# Side-chain changes in a minibinder against an anti-sigma factor antagonist

The target is a bacterial anti-sigma factor antagonist.

Target sequence: MELTHRRLNRVDLIEVIGRVDAASAPQLKQLIESIFADGRYRIVLDLSKLEYISSPGLRVLIEARKKARDWKITDLEGGDVRIANLPPRIKEVFDLTGFSSLFEIYGDTVEAVGSF

Starting binder sequence: GEADAAELARMRRQLVSANLGHVREYEEADALTDDLSVVDRLLAAIKREYQKFLRAVEEYAESKGSAQGFAALQKYKDKAKGVGFDNDN

This is the structural model for those sequences.
């Protein structure tokens, strides 16, 4: 698994490349937590090169969403974790599991970043 | 055939409906607590629903001797591996 991170004015953009499994999910969680530690709560995940995500990986995403949207942290300007470029194969599973209703999903990173 | 496609579509809709219910329950519970156990419960519920769905597709395919049913079963098993619903907590 490989991660890239670009810090924009209001948004942190993370590209997730390859496989998010039990061995690699902690690395993604650590990056997201470091962003939260800097007081930033607007995250776009670019999943265009994601090949696989396990239950520990999905847990990282849902936990990050919970924290980013926590009113006690974000005050009037709520945070969120939003998704760009969800691969069709993975999107089908998100639809089957209802995860599509938990996340805002966009066709490209420009739209996802602009949604904040 | 056509009867197989309709039945497989019905089973798919039942899975989606069940999981949307679990997501709704998660959203309600999430609003009431900081405890991360609500996330674990959601993931466990979704995993159980997917496994139940796979069993239903398998039973249908076996009872009808349906080539389309077995193909669907394999497709949905492969998707479970892509998301890890059969092994991870």
């Amino acid at each position: 698994m490989e991660l890239t991170h670009r810090r924009l004015n209001r948004v942190d953009l993370i590209e997730v490349i390859g496989r998010v499994d039990a061995a690699s999910a902690p690395q993604l969680k650590q990056l997201i937590e470091s962003i939260f530690a800097d007081g930033r709560y607007r995250i776009v995940l670019d999943l265009s090169k994601l090949e696989y995500i396990s239950s520990p990986g999905l847990r990282v995403l849902i936990e990050a969403r919970k924290k980013a949207r926590d009113w006690k942290i974000t005050d009037l300007e709520g945070g969120d974790v939003r998704i760009a470029n969800l691969p069709p194969r993975i999107k089908e599973v998100f639809d089957l599991t209802g995860f599509s209703s938990l996340f805002e999903i966009y066709g490209d990173t420009v739209e996802a970043v602009g949604s904040f | 055939g056509e009867a197989d496609a309709a039945e497989l579509a019905r089973m798919r809709r039942q899975l989606v409906s069940a999981n949307l219910g679990h997501v709704r329950e998660y959203e309600e519970a999430d609003a009431l607590t900081d405890d991360l156990s609500v996330v674990d419960r959601l993931l466990a519920a979704i995993k159980r629903e997917y496994q139940k769905f796979l069993r239903a597709v398998e039973e249908y395919a076996e009872s009808k001797g349906s080539a389309q049913g077995f193909a669907a079963l394999q497709k949905y098993k492969d998707k479970a591996k892509g998301v890890g619903f059969d092994n991870d907590n």

Every structure and binding outcome here comes from computation, not experiment.

## 1. Y26I and L36Y

With Y26I in helix 1 and L36Y in helix 2, the binder ranks lower, so the start remains the current lead. Y26 rests against target I62 and L102, contacts that isoleucine loses, and binder L43 also leaves I62. Position 36 keeps target E63 and K66, making the missing ring at 26 the likelier cause, though neither change is isolated.

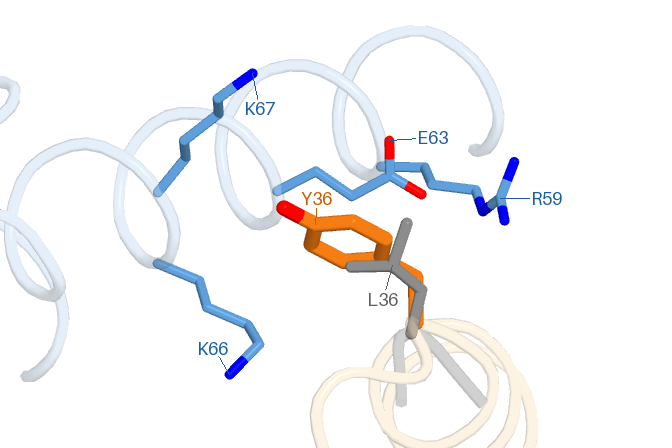
L36Y beside target R59, E63, K66 and K67, with the old side chain gray, the new one orange and target residues blue. These views use one predicted model apiece and draw its polar contacts as dashes; the discussion ignores those that don't recur across predictions.

## 2. D88F

D88F, in the binder's terminal loop, is predicted to be advantageous and is carried forward. Neither side chain steadily touches the target. Binder R12 replaces K79 as the salt-bridge partner of target E92, and binder V83 loses target L58, but these shifts do not clearly explain the gain.

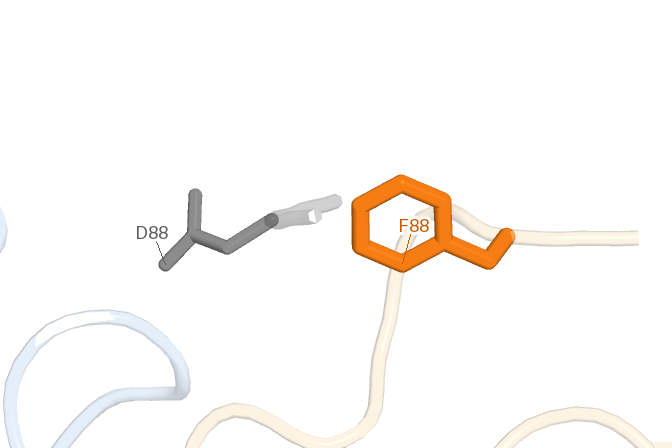
D88F, with the old binder laid onto the new pose and no target residue close enough to draw.

## 3. R12M and D34E

Combining R12M in helix 1 with D34E in the following loop gives a large predicted loss. Methionine still touches target L96 but cannot form a salt bridge with target E92, which returns to binder K79. Position 34 stays acidic beside target D70. Either the lost bridge or repulsion involving the longer glutamate could contribute.

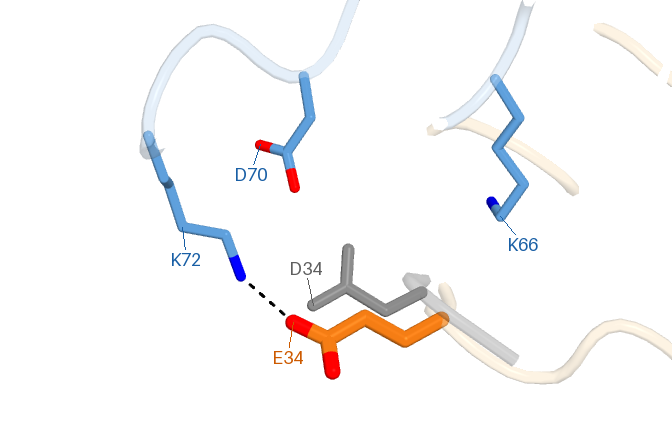
D34E near target K66, D70 and K72.

## 4. D30S

D30S in helix 1 is predicted to be tolerated, leaving the current lead in place. Serine keeps the backbone hydrogen bond to target K66 and trades aspartate's salt bridge and packing for another hydrogen bond. Binder V38 also reaches K66, so a neutral polar partner appears sufficient.

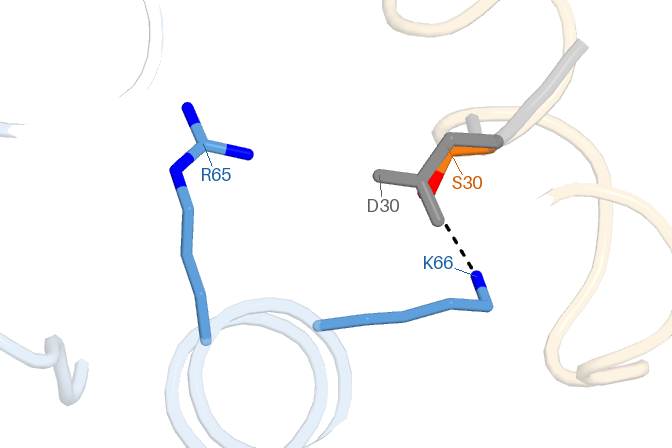
D30S beside target R65 and K66.

## 5. G82L and V83T

The helix 3 changes G82L and V83T leave the ranking essentially unchanged and are not kept. Glycine only grazes target Y52 and I53, whereas L82 forms a backbone hydrogen bond with I53. T83 retains target V93 and adds target L58 and a backbone bond to S55. Added contacts alone do not ensure a predicted gain.

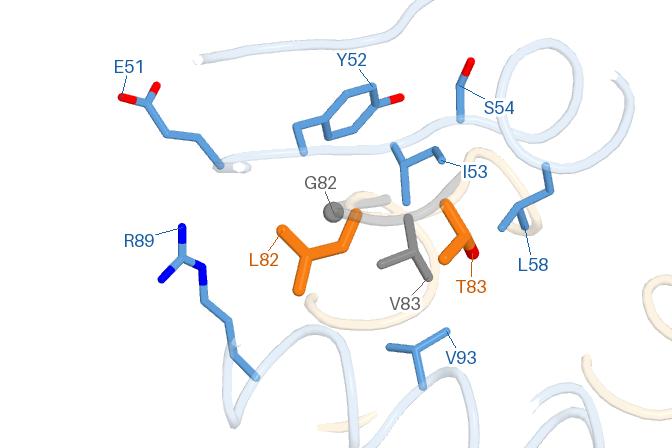
G82L and V83T among target residues including Y52, I53, L58 and V93.

## 6. N19Y

With N19Y in helix 1, the modelled interface deteriorates sharply. Both residues hydrogen-bond to the backbone of target L96 and touch T97. Tyrosine also presses against L96, while binder L15 loses that residue and the salt bridge to target E92 passes from binder R12 to K79. The ring may crowd a site suited to a compact amide.

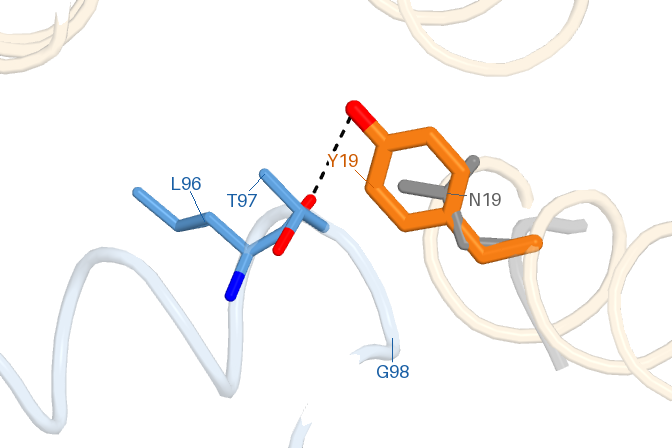
N19Y beside target L96, T97 and G98.

## 7. I46V and K79L

The mutant carrying I46V in helix 2 and K79L in helix 3 ranks higher and becomes the current lead. V46 retains target T97 and F99, and binder L42 now meets F99 too. Position 79 shifts from target E92 to V93, a natural nonpolar partner for leucine. Better hydrophobic packing is plausible, but neither change can be credited alone.

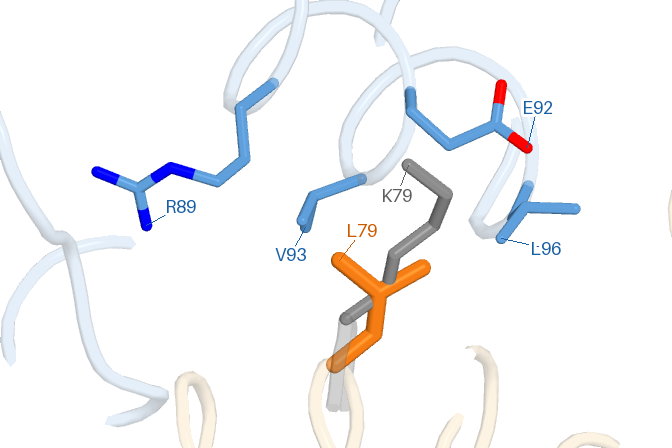
K79L near target R89, E92, V93 and L96.

## 8. G82L

For G82L alone, the predicted effect is positive, and the change joins the current lead. Glycine's backbone hydrogen bond to target Y52 gives way to one with I53, and leucine lies against target R89 and I90. Binder L43 gains target L58, although binder V39, L42 and F85 lose contacts. Leucine probably fills space that glycine leaves empty. Mutant 5 lacks this packing, perhaps because of T83 or its different residues at 46 and 79.

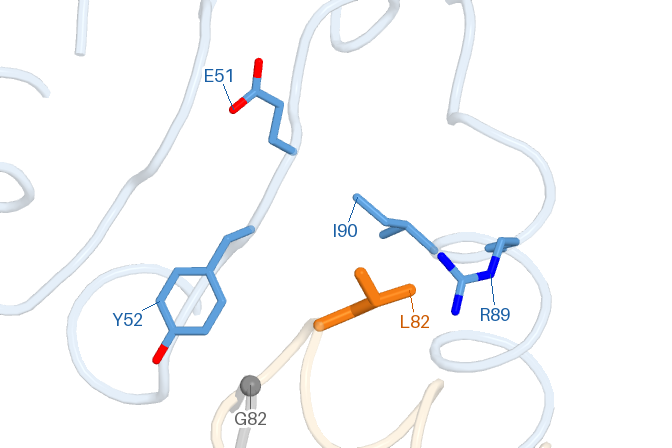
G82L beside target E51, Y52, R89 and I90.

## 9. L36M and Y50Q

Together, L36M and Y50Q in helix 2 have a neutral predicted effect and are not adopted. Methionine preserves leucine's contacts with target E63 and K66. Glutamine gives up tyrosine's contact with target L96, possibly offset by binder L42 reaching target F99 and binder V83 reaching target I53 and L58.

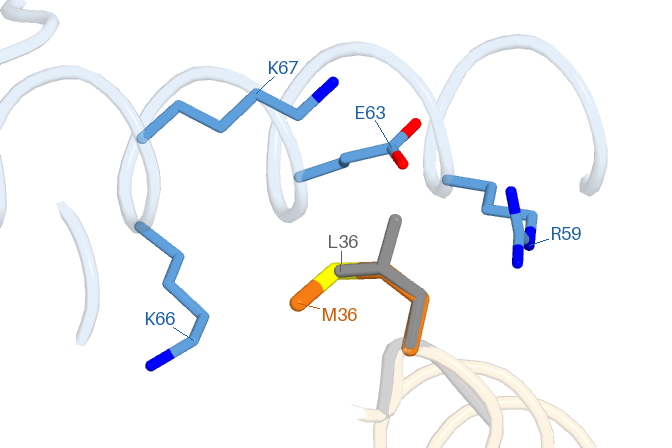
L36M near target R59, E63, K66 and K67.

## 10. N87D

N87D, in the terminal loop, ranks about level with the current lead, which stands. Neither residue has a lasting target contact, consistent with the added charge mattering little.

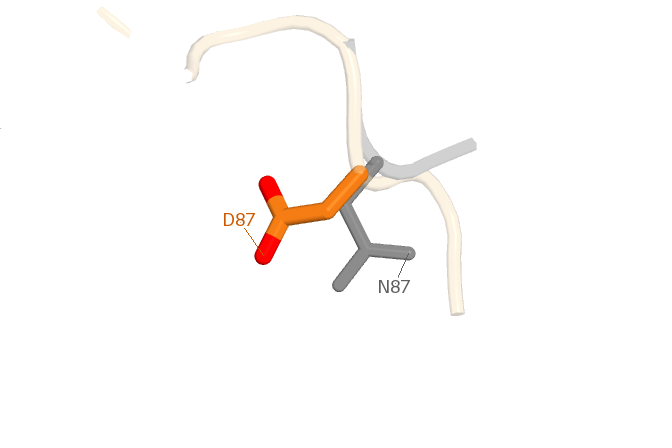
N87D, with no target residue near enough to draw.

## 11. Y50W

Y50W in helix 2 is predicted to be tolerated but is not kept. Tyrosine touches target L96, while the broader tryptophan also covers V93 and T97. There appears to be room for a larger ring, but little reward for it.

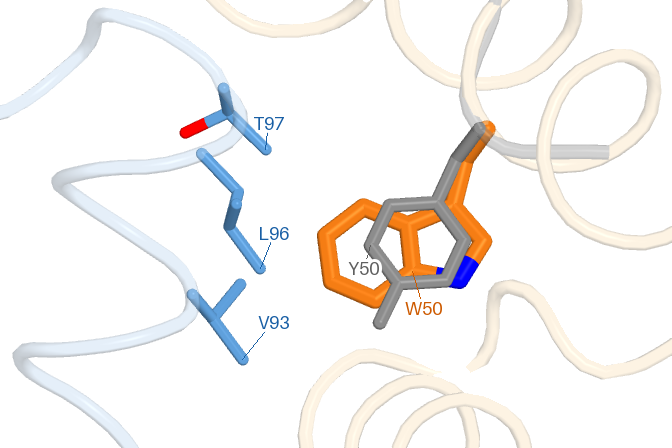
Y50W beside target V93, L96 and T97.

## 12. L36D

L36D in helix 2 brings no clear predicted gain or loss. Leucine's packing against target E63 and K66 disappears, and aspartate puts a negative charge near E63. That this unfavorable chemistry matters so little suggests position 36 is peripheral.

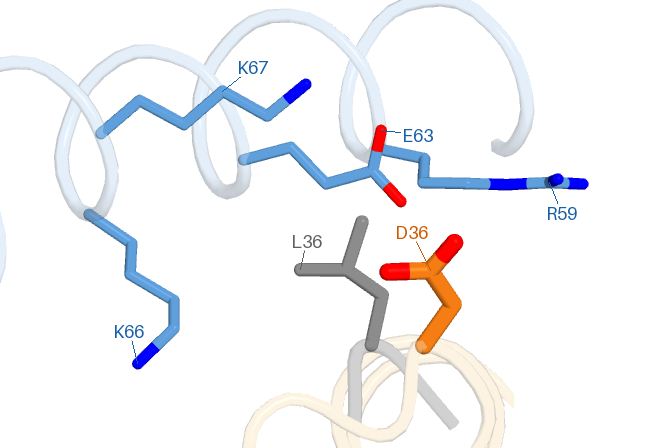
L36D near target R59, E63, K66 and K67.

## 13. L36T and Y76K

Pairing L36T in helix 2 with Y76K in helix 3 is predicted to be severely damaging. Threonine keeps target E63 but loses K66, and lysine abandons tyrosine's contact with target L96. Since position 36 accepts even aspartate, losing the aromatic cover over L96 is the likelier cause, though Y76K is not tested alone.

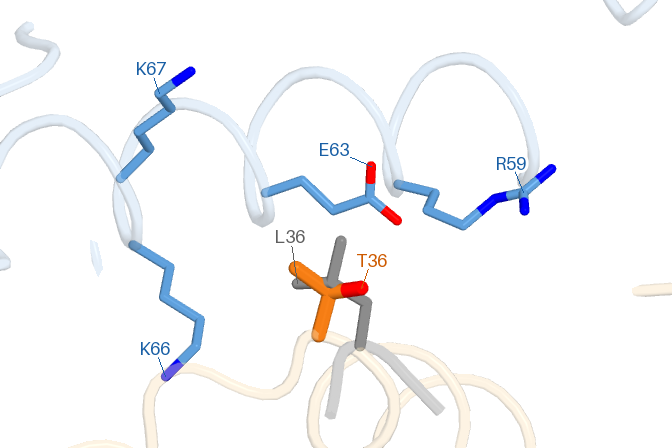
L36T near target R59, E63, K66 and K67.

## 14. L82F

The helix 3 mutant L82F ranks lower. Phenylalanine keeps target R89 and I90 and adds E51, but the backbone hydrogen bond with target I53 is lost. The rigid ring may hold the two main chains apart.

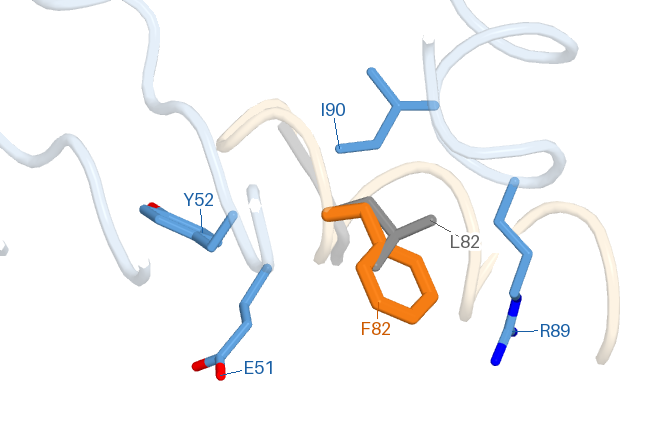
L82F beside target E51, Y52, R89 and I90.

## 15. R12N

R12N in helix 1 leaves the ranking about the same. Arginine leans on target L96, which asparagine only brushes, so this contact seems dispensable. The current lead already lacks the R12 salt bridge to target E92, so this result does not settle which change harms mutant 3.

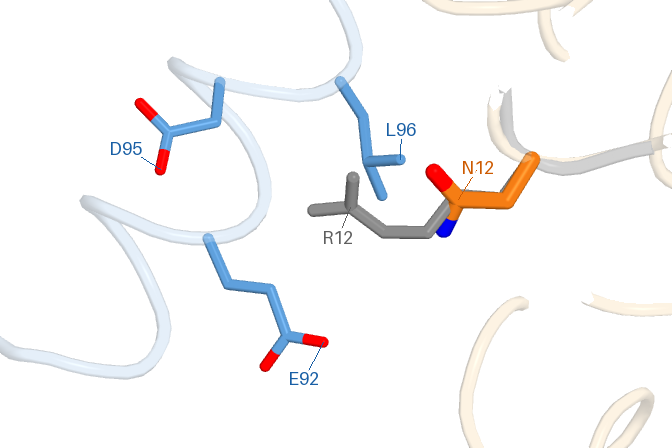
R12N near target E92, D95 and L96.

## 16. Y50F

For Y50F in helix 2, the predicted effect is neutral. Both rings contact target L96, suggesting that the hydroxyl contributes little.

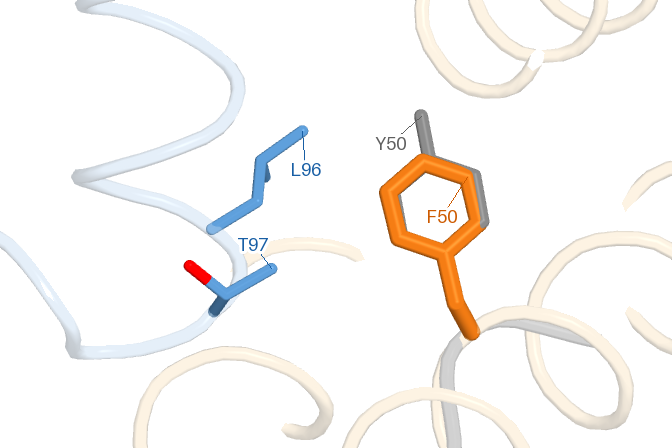
Y50F beside target L96 and T97.

## 17. L79V

L79V in helix 3 produces a predicted loss. In the current lead, leucine spans target R89, E92 and V93, whereas valine reaches only V93. Binder D40 and L43 also lose packing against target R59 and L58, respectively, despite gains elsewhere. Valine is probably too short to cover this patch.

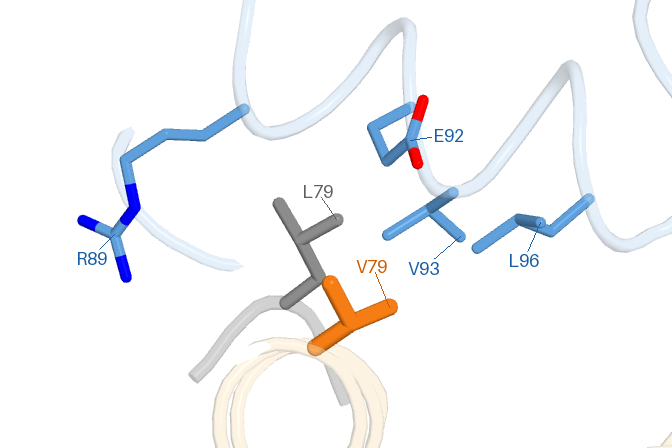
L79V near target R89, E92, V93 and L96.

## 18. D30S and Y50F

Combined, D30S and Y50F are predicted to be tolerated, as each is alone, and the current lead stands. S30 again replaces the salt bridge to target K66 with a hydrogen bond, and F50 keeps target L96. Binder V38 and V39 gain contacts, while binder D40 approaches the like charge of target E63.

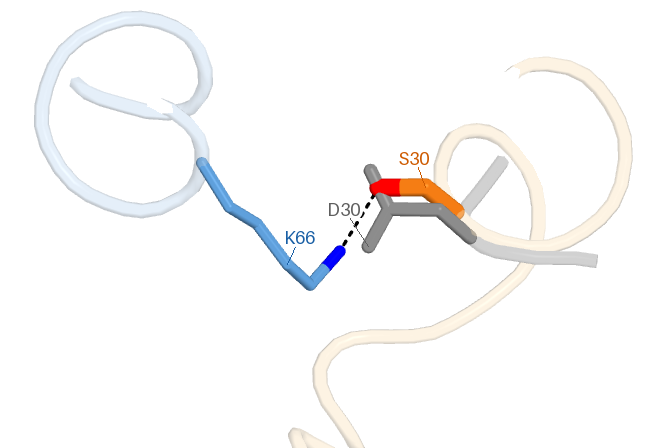
D30S beside target K66.

## What the predictions favor

The best design is mutant 8, which carries I46V, K79L, G82L and D88F. It ranks far higher than the start, and its interface is predicted with confidence.

Final binder sequence: GEADAAELARMRRQLVSANLGHVREYEEADALTDDLSVVDRLLAAVKREYQKFLRAVEEYAESKGSAQGFAALQKYKDLAKLVGFDNFN

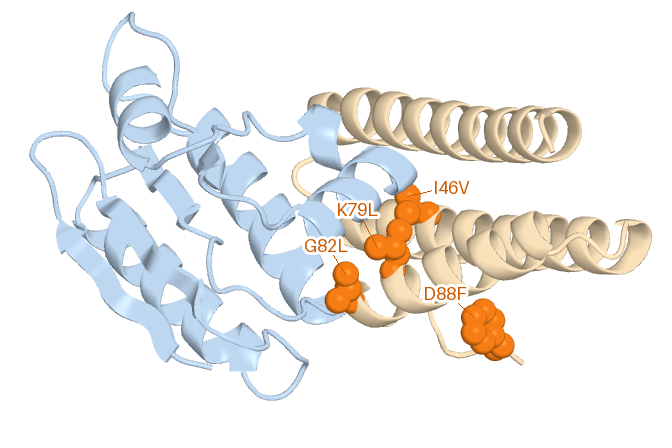
The final complex, with the target pale blue, the binder pale orange and side chains that differ from the start as orange spheres.

The predictions favor nonpolar cover over the target's V93, L96, T97 and F99. Binder L15, V16, Y50 and Y76 surround target L96, binder V46 meets T97 and F99, and binder V83 meets V93. Within this patch, the binder's compact N19 hydrogen-bonds to the target backbone. In helix 3, leucine is the preferred residue tried at both 79 and 82: it reaches further than valine at 79, and at 82 it combines packing with the backbone bond to target I53.

Elsewhere, binder Y26 covers target I62 and L102, and binder V39 and L43 lie along target R59 and its neighbors. Binder E27, D30 and D40 pair with target R65, K66 and R59, respectively, although serine serves about as well at 30. Phenylalanine is favored over aspartate at 88 for reasons the contacts do not reveal, while positions 36, 50 and 87 accept substitution.

The predictions argue against bulky rings at 19 and 82 and a shorter side chain at 79. With less certainty, because the evidence comes from paired changes, they also argue against removing the rings at 26 and 76 and against R12M or D34E.